The target was a Pseudomonadota protein of the family "cAMP-binding proteins - catabolite gene activator and regulatory subunit of cAMP-dependent protein kinases".

Target sequence, possibly a single domain: MLRQNHLLIALSEAAKKRLFGHMEWVALQQGEILYESTETISHIYFPVDSIISLHHVMGSGDSAEVSVVGNEGLADISLFLGVGSTFCRAVVQSAGRAYRIPRKLLQDEFNHHSELKILILRYIQALIIQMSQTSVCNRYHSILQQLCRCLLLSLDRLPGDQLTMTQKLISDMLGVRREGITEAAGILRRLGVIEYNRGHITVLDRNKLEHLSCECYAIFNQETERLRPR

Starting minibinder, 77 residues: MEERLREAFRSREFDTLEELVHALARVIARFFAESIREAKERGEEFDKKEFYEALYSSRDVLLELLDEFWERQRRRR

Backbone model:
């Protein structure tokens, strides 16, 4: 029922009772726009087997910073600023299901019940650590290592071995030129680690992907595991 | 690392959570980069265990600063 989104699963039965009747179980379609960057956010999404990408336009205007939210979190954490709007456009990257709830109800729960507040703050804490590791990884590790980390993190959020990711999206997520991503992906394909299937990347050998990655994947994984409910 | 996080938080006012999150992430990234560089200057391998322990001990400070940011935003309406 709620067991596949990690934040929702971690809630006590009392908190679930307060929130469950207000949640909608929704199907999200690839490419569906959930928020525009200037809109007032009316609903908050908790992905289950879907991925939502958050596109933040960089100051240059020519590139976008992209981050993704899967079943480990919610879209969007900016709601906790009290203004109800976001600087990011939210787009469904991978079709699937999610729970959604009116923003005001979630904010009321956050403000009145320390349980939800603590869970959200711990999620934000993990995001800070992961962002710092991404920054270090970009400076000290090869594009191949960074690509492997990106694919592994995406696999961890989805069932199966197929990812809805273009080289442009990966380039935007990593902040690396497309040519570098194309070259690194070519290496992985030649090694039999991945293949392309009708607009998707299929991971053929996860063990090799892990071996080719850098230590930063392990740090990301450790932080994610610390947030999992028991 | 804890002192650096507190100093970064106190050094300016943040208008958005995203600004705070990025600032704190940069502090951690700099600490990591400095630790790698210092180990290299000493001719030693980077001590992952020591870094992870420092990162772990900073988790409570991160939560404290996030909570303080939220309380300030609530008061500002």

All structures and outcomes described here are a structural model's predictions, plausible but unchecked by experiment.

## Variant 1: L17→D

The binder mutation L17→D ranked far worse than the starting design. Leucine had rested against target I77, L81 and I124, and with aspartate the model could not place the binder reliably. Burying a carboxylate among these hydrophobic side chains probably cost too much.

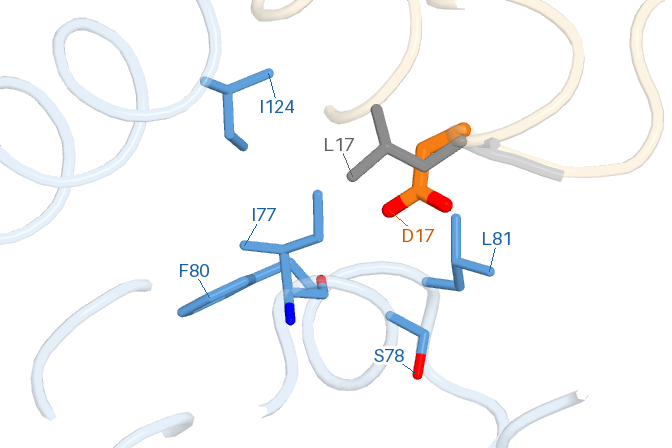
Binder L17→D overlaid on the earlier pose, with the old side chain gray, the new one orange, and target residues including I77, L81 and I124 blue. The close-ups each come from a single predicted structure, whose polar contacts are dashed; some don't hold up in repeat predictions, and the text doesn't count them.

## Variant 2: R37→E

R37→E came out ahead in the prediction. Arginine, on the binder's second helix, had made no lasting target contact, whereas glutamate hydrogen-bonded to target Y140. A carboxylate is a good acceptor for a tyrosine hydroxyl, which may explain the gain. Elsewhere, binder T16 reached target V83 and binder F69 left target L81. This variant became the current lead.

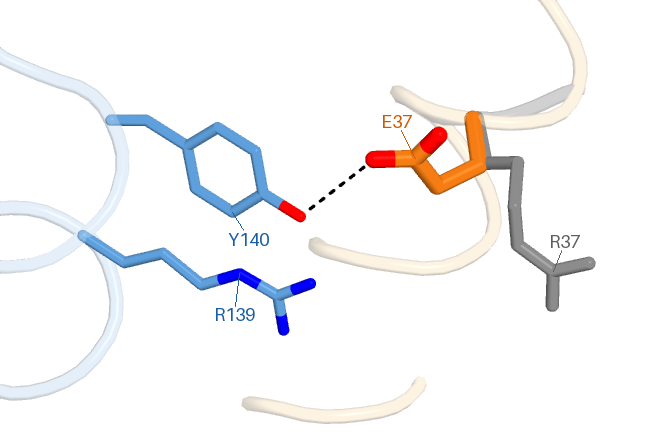
Binder R37→E near target R139 and Y140, with the old binder overlaid on the new pose.

## Variant 3: L17→F, E18→P, K48→Q, E71→G

Together, L17→F, E18→P, K48→Q and E71→G gave a large predicted loss. No dependable complex emerged. In the current lead, binder L17 touched target I77 and L81, binder E18 hydrogen-bonded to target T86, and binder K48 and E71 formed salt bridges with target E215 and K117, respectively. Lost charges, added bulk or helices weakened by proline and glycine could each have contributed.

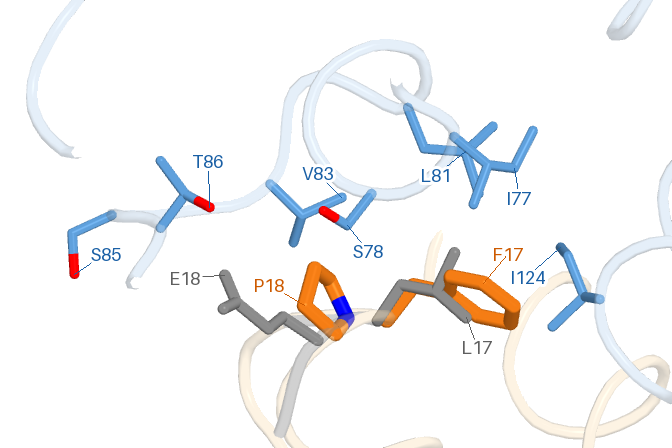
Binder L17→F and E18→P on the earlier pose, near target I77, L81 and T86.

## Variant 4: D15→S, A29→R, E37→D, E71→D

With D15→S, A29→R, E37→D and E71→D, the design was much less likely to bind, by the model. Binder S15 lost a glancing contact with target V83, and binder R29 met target S135 where alanine had met S132. Binder D71 kept the salt bridge to target K117, but binder D37, perhaps too short, lost the bond to target Y140. Binder T16 and L62 also separated from target V83 and I129. No single cause was isolated.

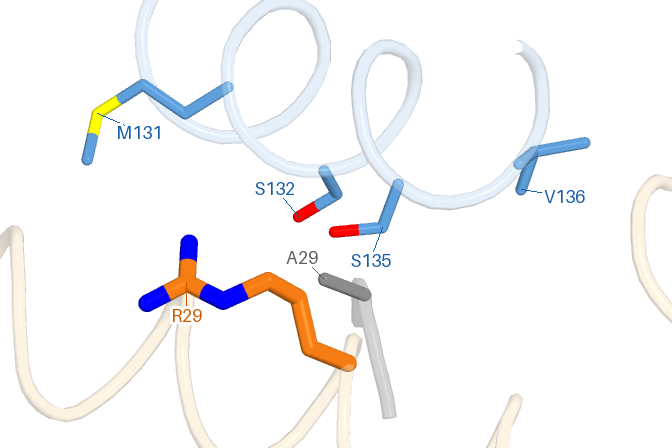
Binder A29→R beside target M131, S132, S135 and V136.

## Variant 5: A33→I, Y52→S, L55→I, W70→L

A33→I, Y52→S, L55→I and W70→L brought a predicted gain. Binder I33 reached target R139 as well as Y140. Binder S52 gave up tyrosine's contact with target I219, but binder I55 picked it up while staying against target I129. Binder L70 settled on target L81, whereas tryptophan had lain against target F110, N111 and K117.

Better-fitting aliphatic side chains may have outweighed the loss of binder T16's contact with target V83 and binder E71's salt bridge to target K117, though no mutation could be credited alone. All four joined E37 in the current lead.

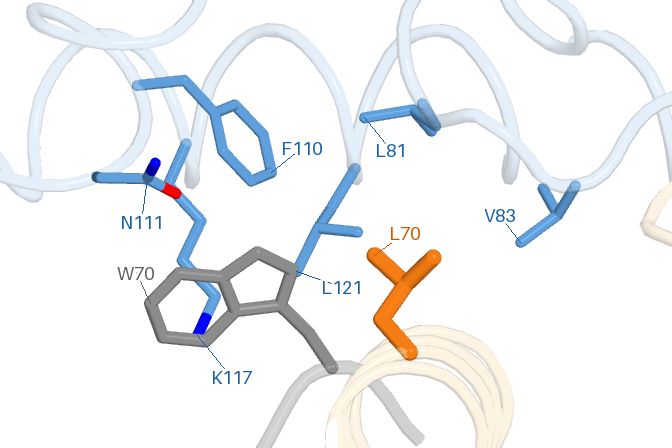
Binder W70→L with target L81, F110, N111 and K117.

## Variant 6: L17→Q, V21→A, K48→D, L66→P

The variant carrying L17→Q, V21→A, K48→D and L66→P fell far behind in the prediction. Its position on the target was uncertain. Binder L17 had touched target S78 and V83, while binder V21 and L66 had together covered target I124, I128 and M131. Alanine probably thinned that packing, proline may have broken the third helix, and binder D48 risked repelling target E215.

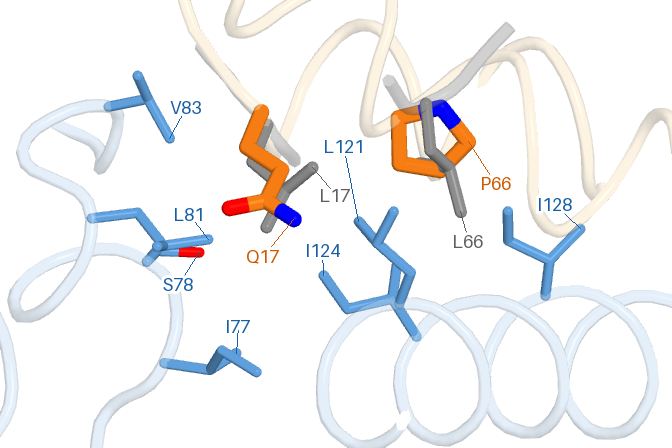
Binder L17→Q and L66→P on the earlier pose, near target S78, V83, I124 and I128.

## Variant 7: E18→M, A25→L, K48→R, R77→Q

E18→M, A25→L, K48→R and R77→Q ranked far worse than the current lead. The binder docked differently. Its E18 had hydrogen-bonded to target H56, S78 and S85, but methionine lay against target F80, L81 and L121. Binder residue 25 moved from target M131 and S132 to F87 and I128, and binder residue 48 left target E215 to graze R139 and Y140. Binder residue 77 traded a hydrogen bond to target G82 for one to S114. Losing a polar anchor or crowding a small site may have driven the shift.

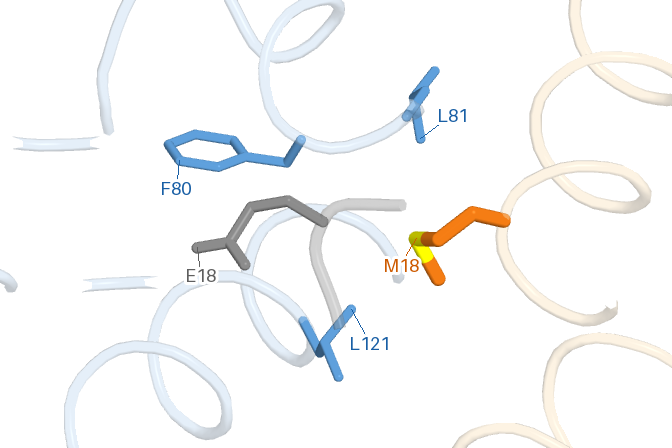
Binder E18→M near target F80, L81 and L121, with the old binder overlaid on the new pose.

## Variant 8: I33→V, L62→M, L66→F, F69→D

Combining I33→V, L62→M, L66→F and F69→D made binding much less likely, by the model. It found no convincing arrangement. Binder L62 and L66 had shared target I128, binder F69 had covered target V83, and binder I33 had met target R139 and Y140. Reshaping the central leucines or putting a charge beside the target's valine could have spoiled the fit.

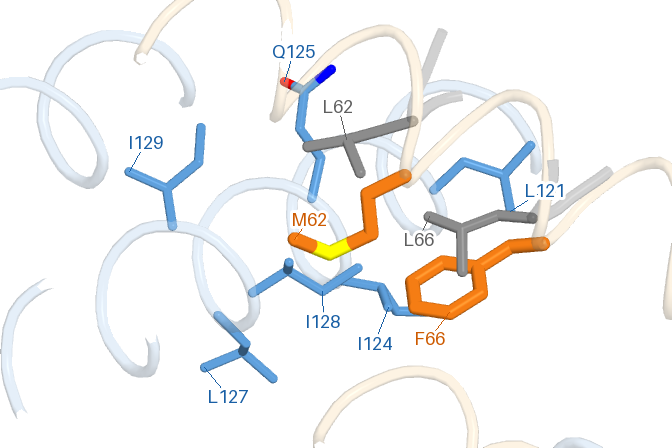
Binder L66→F and L62→M on the earlier pose, near target I124, Q125, I128 and I129.

## Variant 9: H22→F

H22→F came out behind in the prediction. Histidine had hydrogen-bonded to target E65 and touched M131. Phenylalanine kept target M131 and added V66 and F87, but could not make the bond. Binder L17 also gained target I77, and binder E18 and E19 gained target F87, while binder T16 lost target G84. The extra packing apparently did not repay the lost polar pairing.

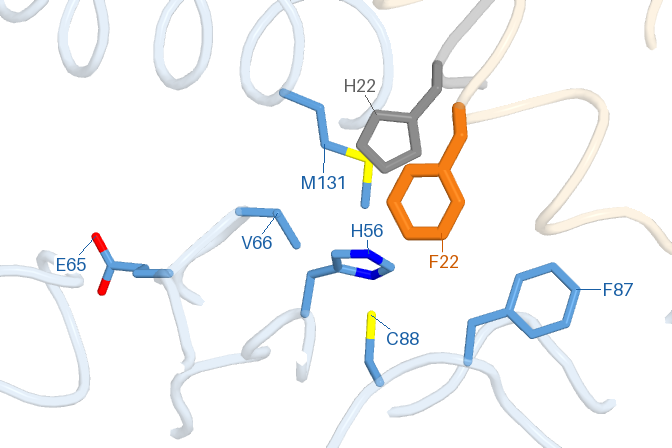
Binder H22→F among target E65, V66, F87 and M131.

## Variant 10: V21→L, F32→Y, F69→Y, L70→F

For V21→L, F32→Y, F69→Y and L70→F, the predicted loss was large. Binder Y69 no longer held target V83, yet the other positions gained partners. Binder L21 added target I124, binder Y32 hydrogen-bonded to target E215, and binder F70 reached beyond target L81 to F110, L121 and I124. Binder E71 also regained its salt bridge to target K117. The contacts did not account for the result.

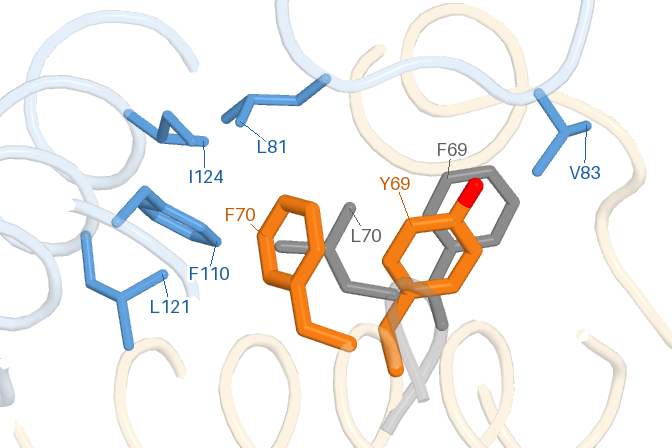
Binder L70→F and F69→Y with target L81, V83, F110, L121 and I124.

## Variant 11: L63→Q

On its own, L63→Q ranked far worse. Leucine, on the third helix, had nestled against target L121, R122 and Q125, and glutamine left the docking unresolved. The site probably needed a nonpolar partner for the target's leucine and the carbon stems of its arginine and glutamine.

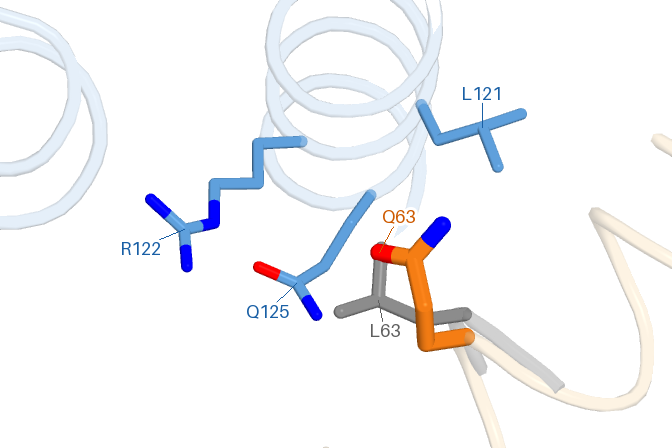
Binder L63→Q on the earlier pose, beside target L121, R122 and Q125.

## Variant 12: R26→E

R26→E left the design much less likely to bind, by the model. Neither side chain made a persistent target contact, and the only change elsewhere was that binder L70 reached target F110. The contacts offered no explanation.

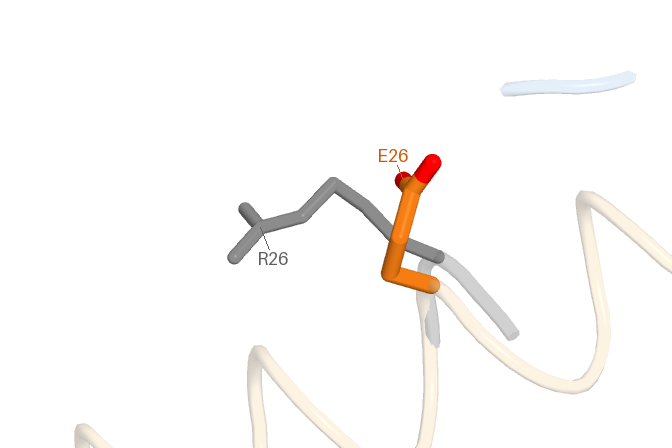
Binder R26→E, with no target residue near enough to draw.

## Variant 13: L17→A, I36→V, R59→V, R74→I

L17→A, I36→V, R59→V and R74→I produced a large predicted loss. The model settled on no clear binding mode. Binder R59 had lain along target Q125 and R226 and formed a salt bridge to target E223, which valine could not supply. Trimming binder L17 and I36 may also have loosened their contacts with target V83 and Y140, respectively. Binder R74 had had no regular partner.

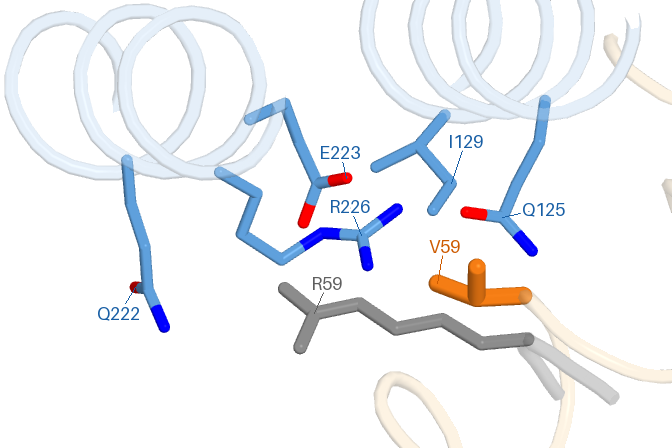
Binder R59→V on the earlier pose, near target Q125, E223 and R226.

## Variant 14: T16→Y, L17→F, H22→T, I36→F

With T16→Y, L17→F, H22→T and I36→F, the binder came out far behind in the prediction. It could not be placed reliably. Aromatic rings may have crowded sites where binder T16, L17 and I36 had met target G84, V83 and Y140, respectively. Threonine was perhaps too short to inherit histidine's bond to target E65.

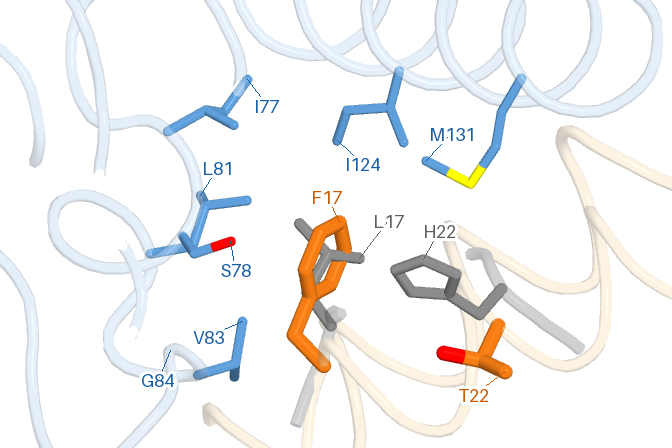
Binder L17→F and H22→T on the earlier pose, near target S78, V83, G84 and M131.

## Variant 15: E18→I, V21→E, L66→F, R74→Q

The set E18→I, V21→E, L66→F and R74→Q ranked far worse. The modelled complex was ill-defined. Isoleucine could not reproduce binder E18's side-chain hydrogen bonds, and binder E21 put a charge where valine had faced target I128 and M131. Either could have hurt, as could a ring at binder position 66 beside target I124.

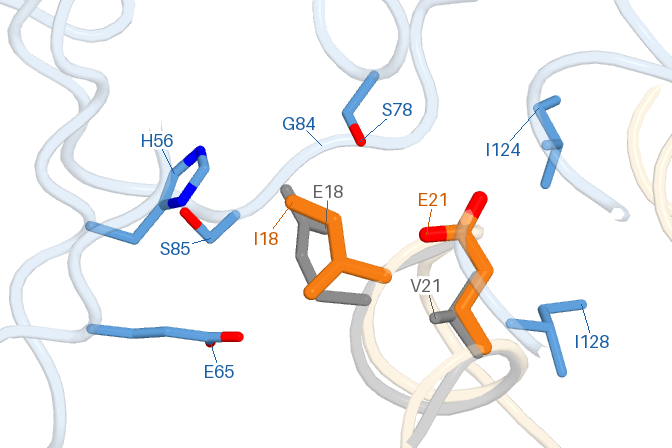
Binder E18→I and V21→E on the earlier pose, near target H56, S78, S85 and I128.

## Variant 16: E18→K, I33→V, E37→L, K48→R

E18→K, I33→V, E37→L and K48→R amounted to a steep predicted loss. No trustworthy placement was found. Lysine reversed the charge facing target H56 and S78, and leucine removed the acceptor for target Y140. These seemed likelier causes than the milder swaps beside target R139 and E215, but the effects were not separated.

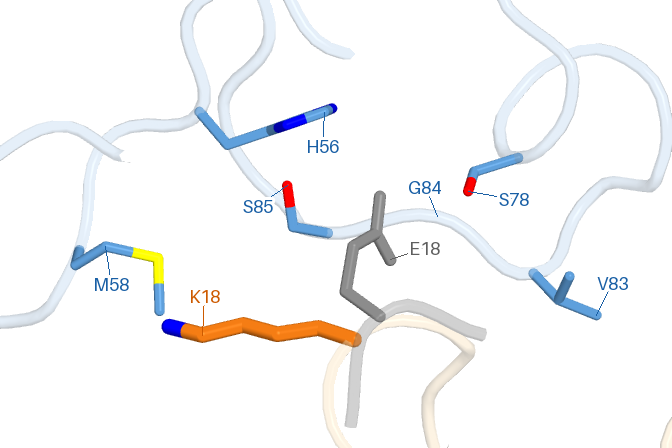
Binder E18→K on the earlier pose, near target H56, S78, G84 and S85.

## Variant 17: E37→D, R59→Q, F69→V, R74→Y

After E37→D, R59→Q, F69→V and R74→Y, the model judged binding much less likely. The binder's orientation remained in doubt. Glutamine removed the charge that had paired with target E223, while the shorter binder D37 and V69 may have fallen short of target Y140 and V83.

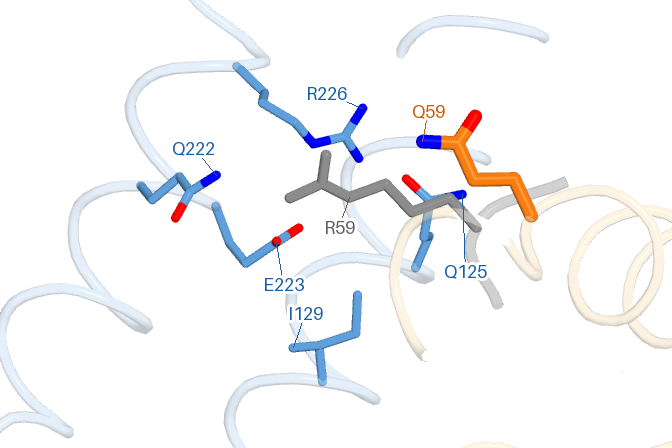
Binder R59→Q on the earlier pose, near target Q125, E223 and R226.

## The final design

Variant 5 was the best overall, carrying A33→I, R37→E, Y52→S, L55→I and W70→L. It ranked far better than the start, and its interface was predicted with confidence.

Final sequence: MEERLREAFRSREFDTLEELVHALARVIARFFIESIEEAKERGEEFDKKEFSEAIYSSRDVLLELLDEFLERQRRRR

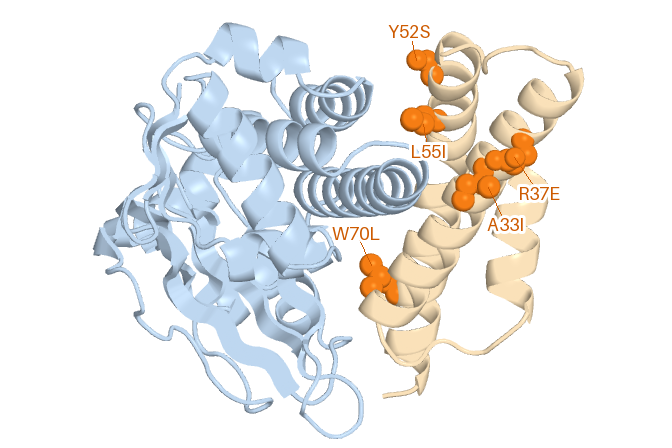
The final complex, with the target pale blue, the binder pale orange, and side chains changed from the start as orange spheres.

## What the predictions favored

The predictions favored two binder helices presenting nonpolar side chains to the target's helical stretch from L121 to Y140. Binder V21, L24, L62 and L66 surrounded target I128, small A25 and A29 sat against target S132, and binder F32 covered target Q133 and V136. Binder I33, I55 and L70 extended this surface, although they were favored only as a group with S52. Single mutations supported leucine over aspartate at binder position 17 and over glutamine at 63.

Around this core, the model preferred matched polar groups. The clearest cases were an acceptor at binder 37 (glutamate) for target Y140 and histidine at binder 22 for target E65. Binder E18 near target H56 and S78, and binder R59 opposite target E223, also looked worth keeping, but were changed only in combinations. The salt bridge from binder D67 to target K117 went untested.

The predictions argued against placing polar or charged groups in the hydrophobic face, trading hydrogen bonds for bulk, and reversing the charge of binder R26, even though it lacked a steady partner. Added contacts alone were no guarantee of better predicted binding.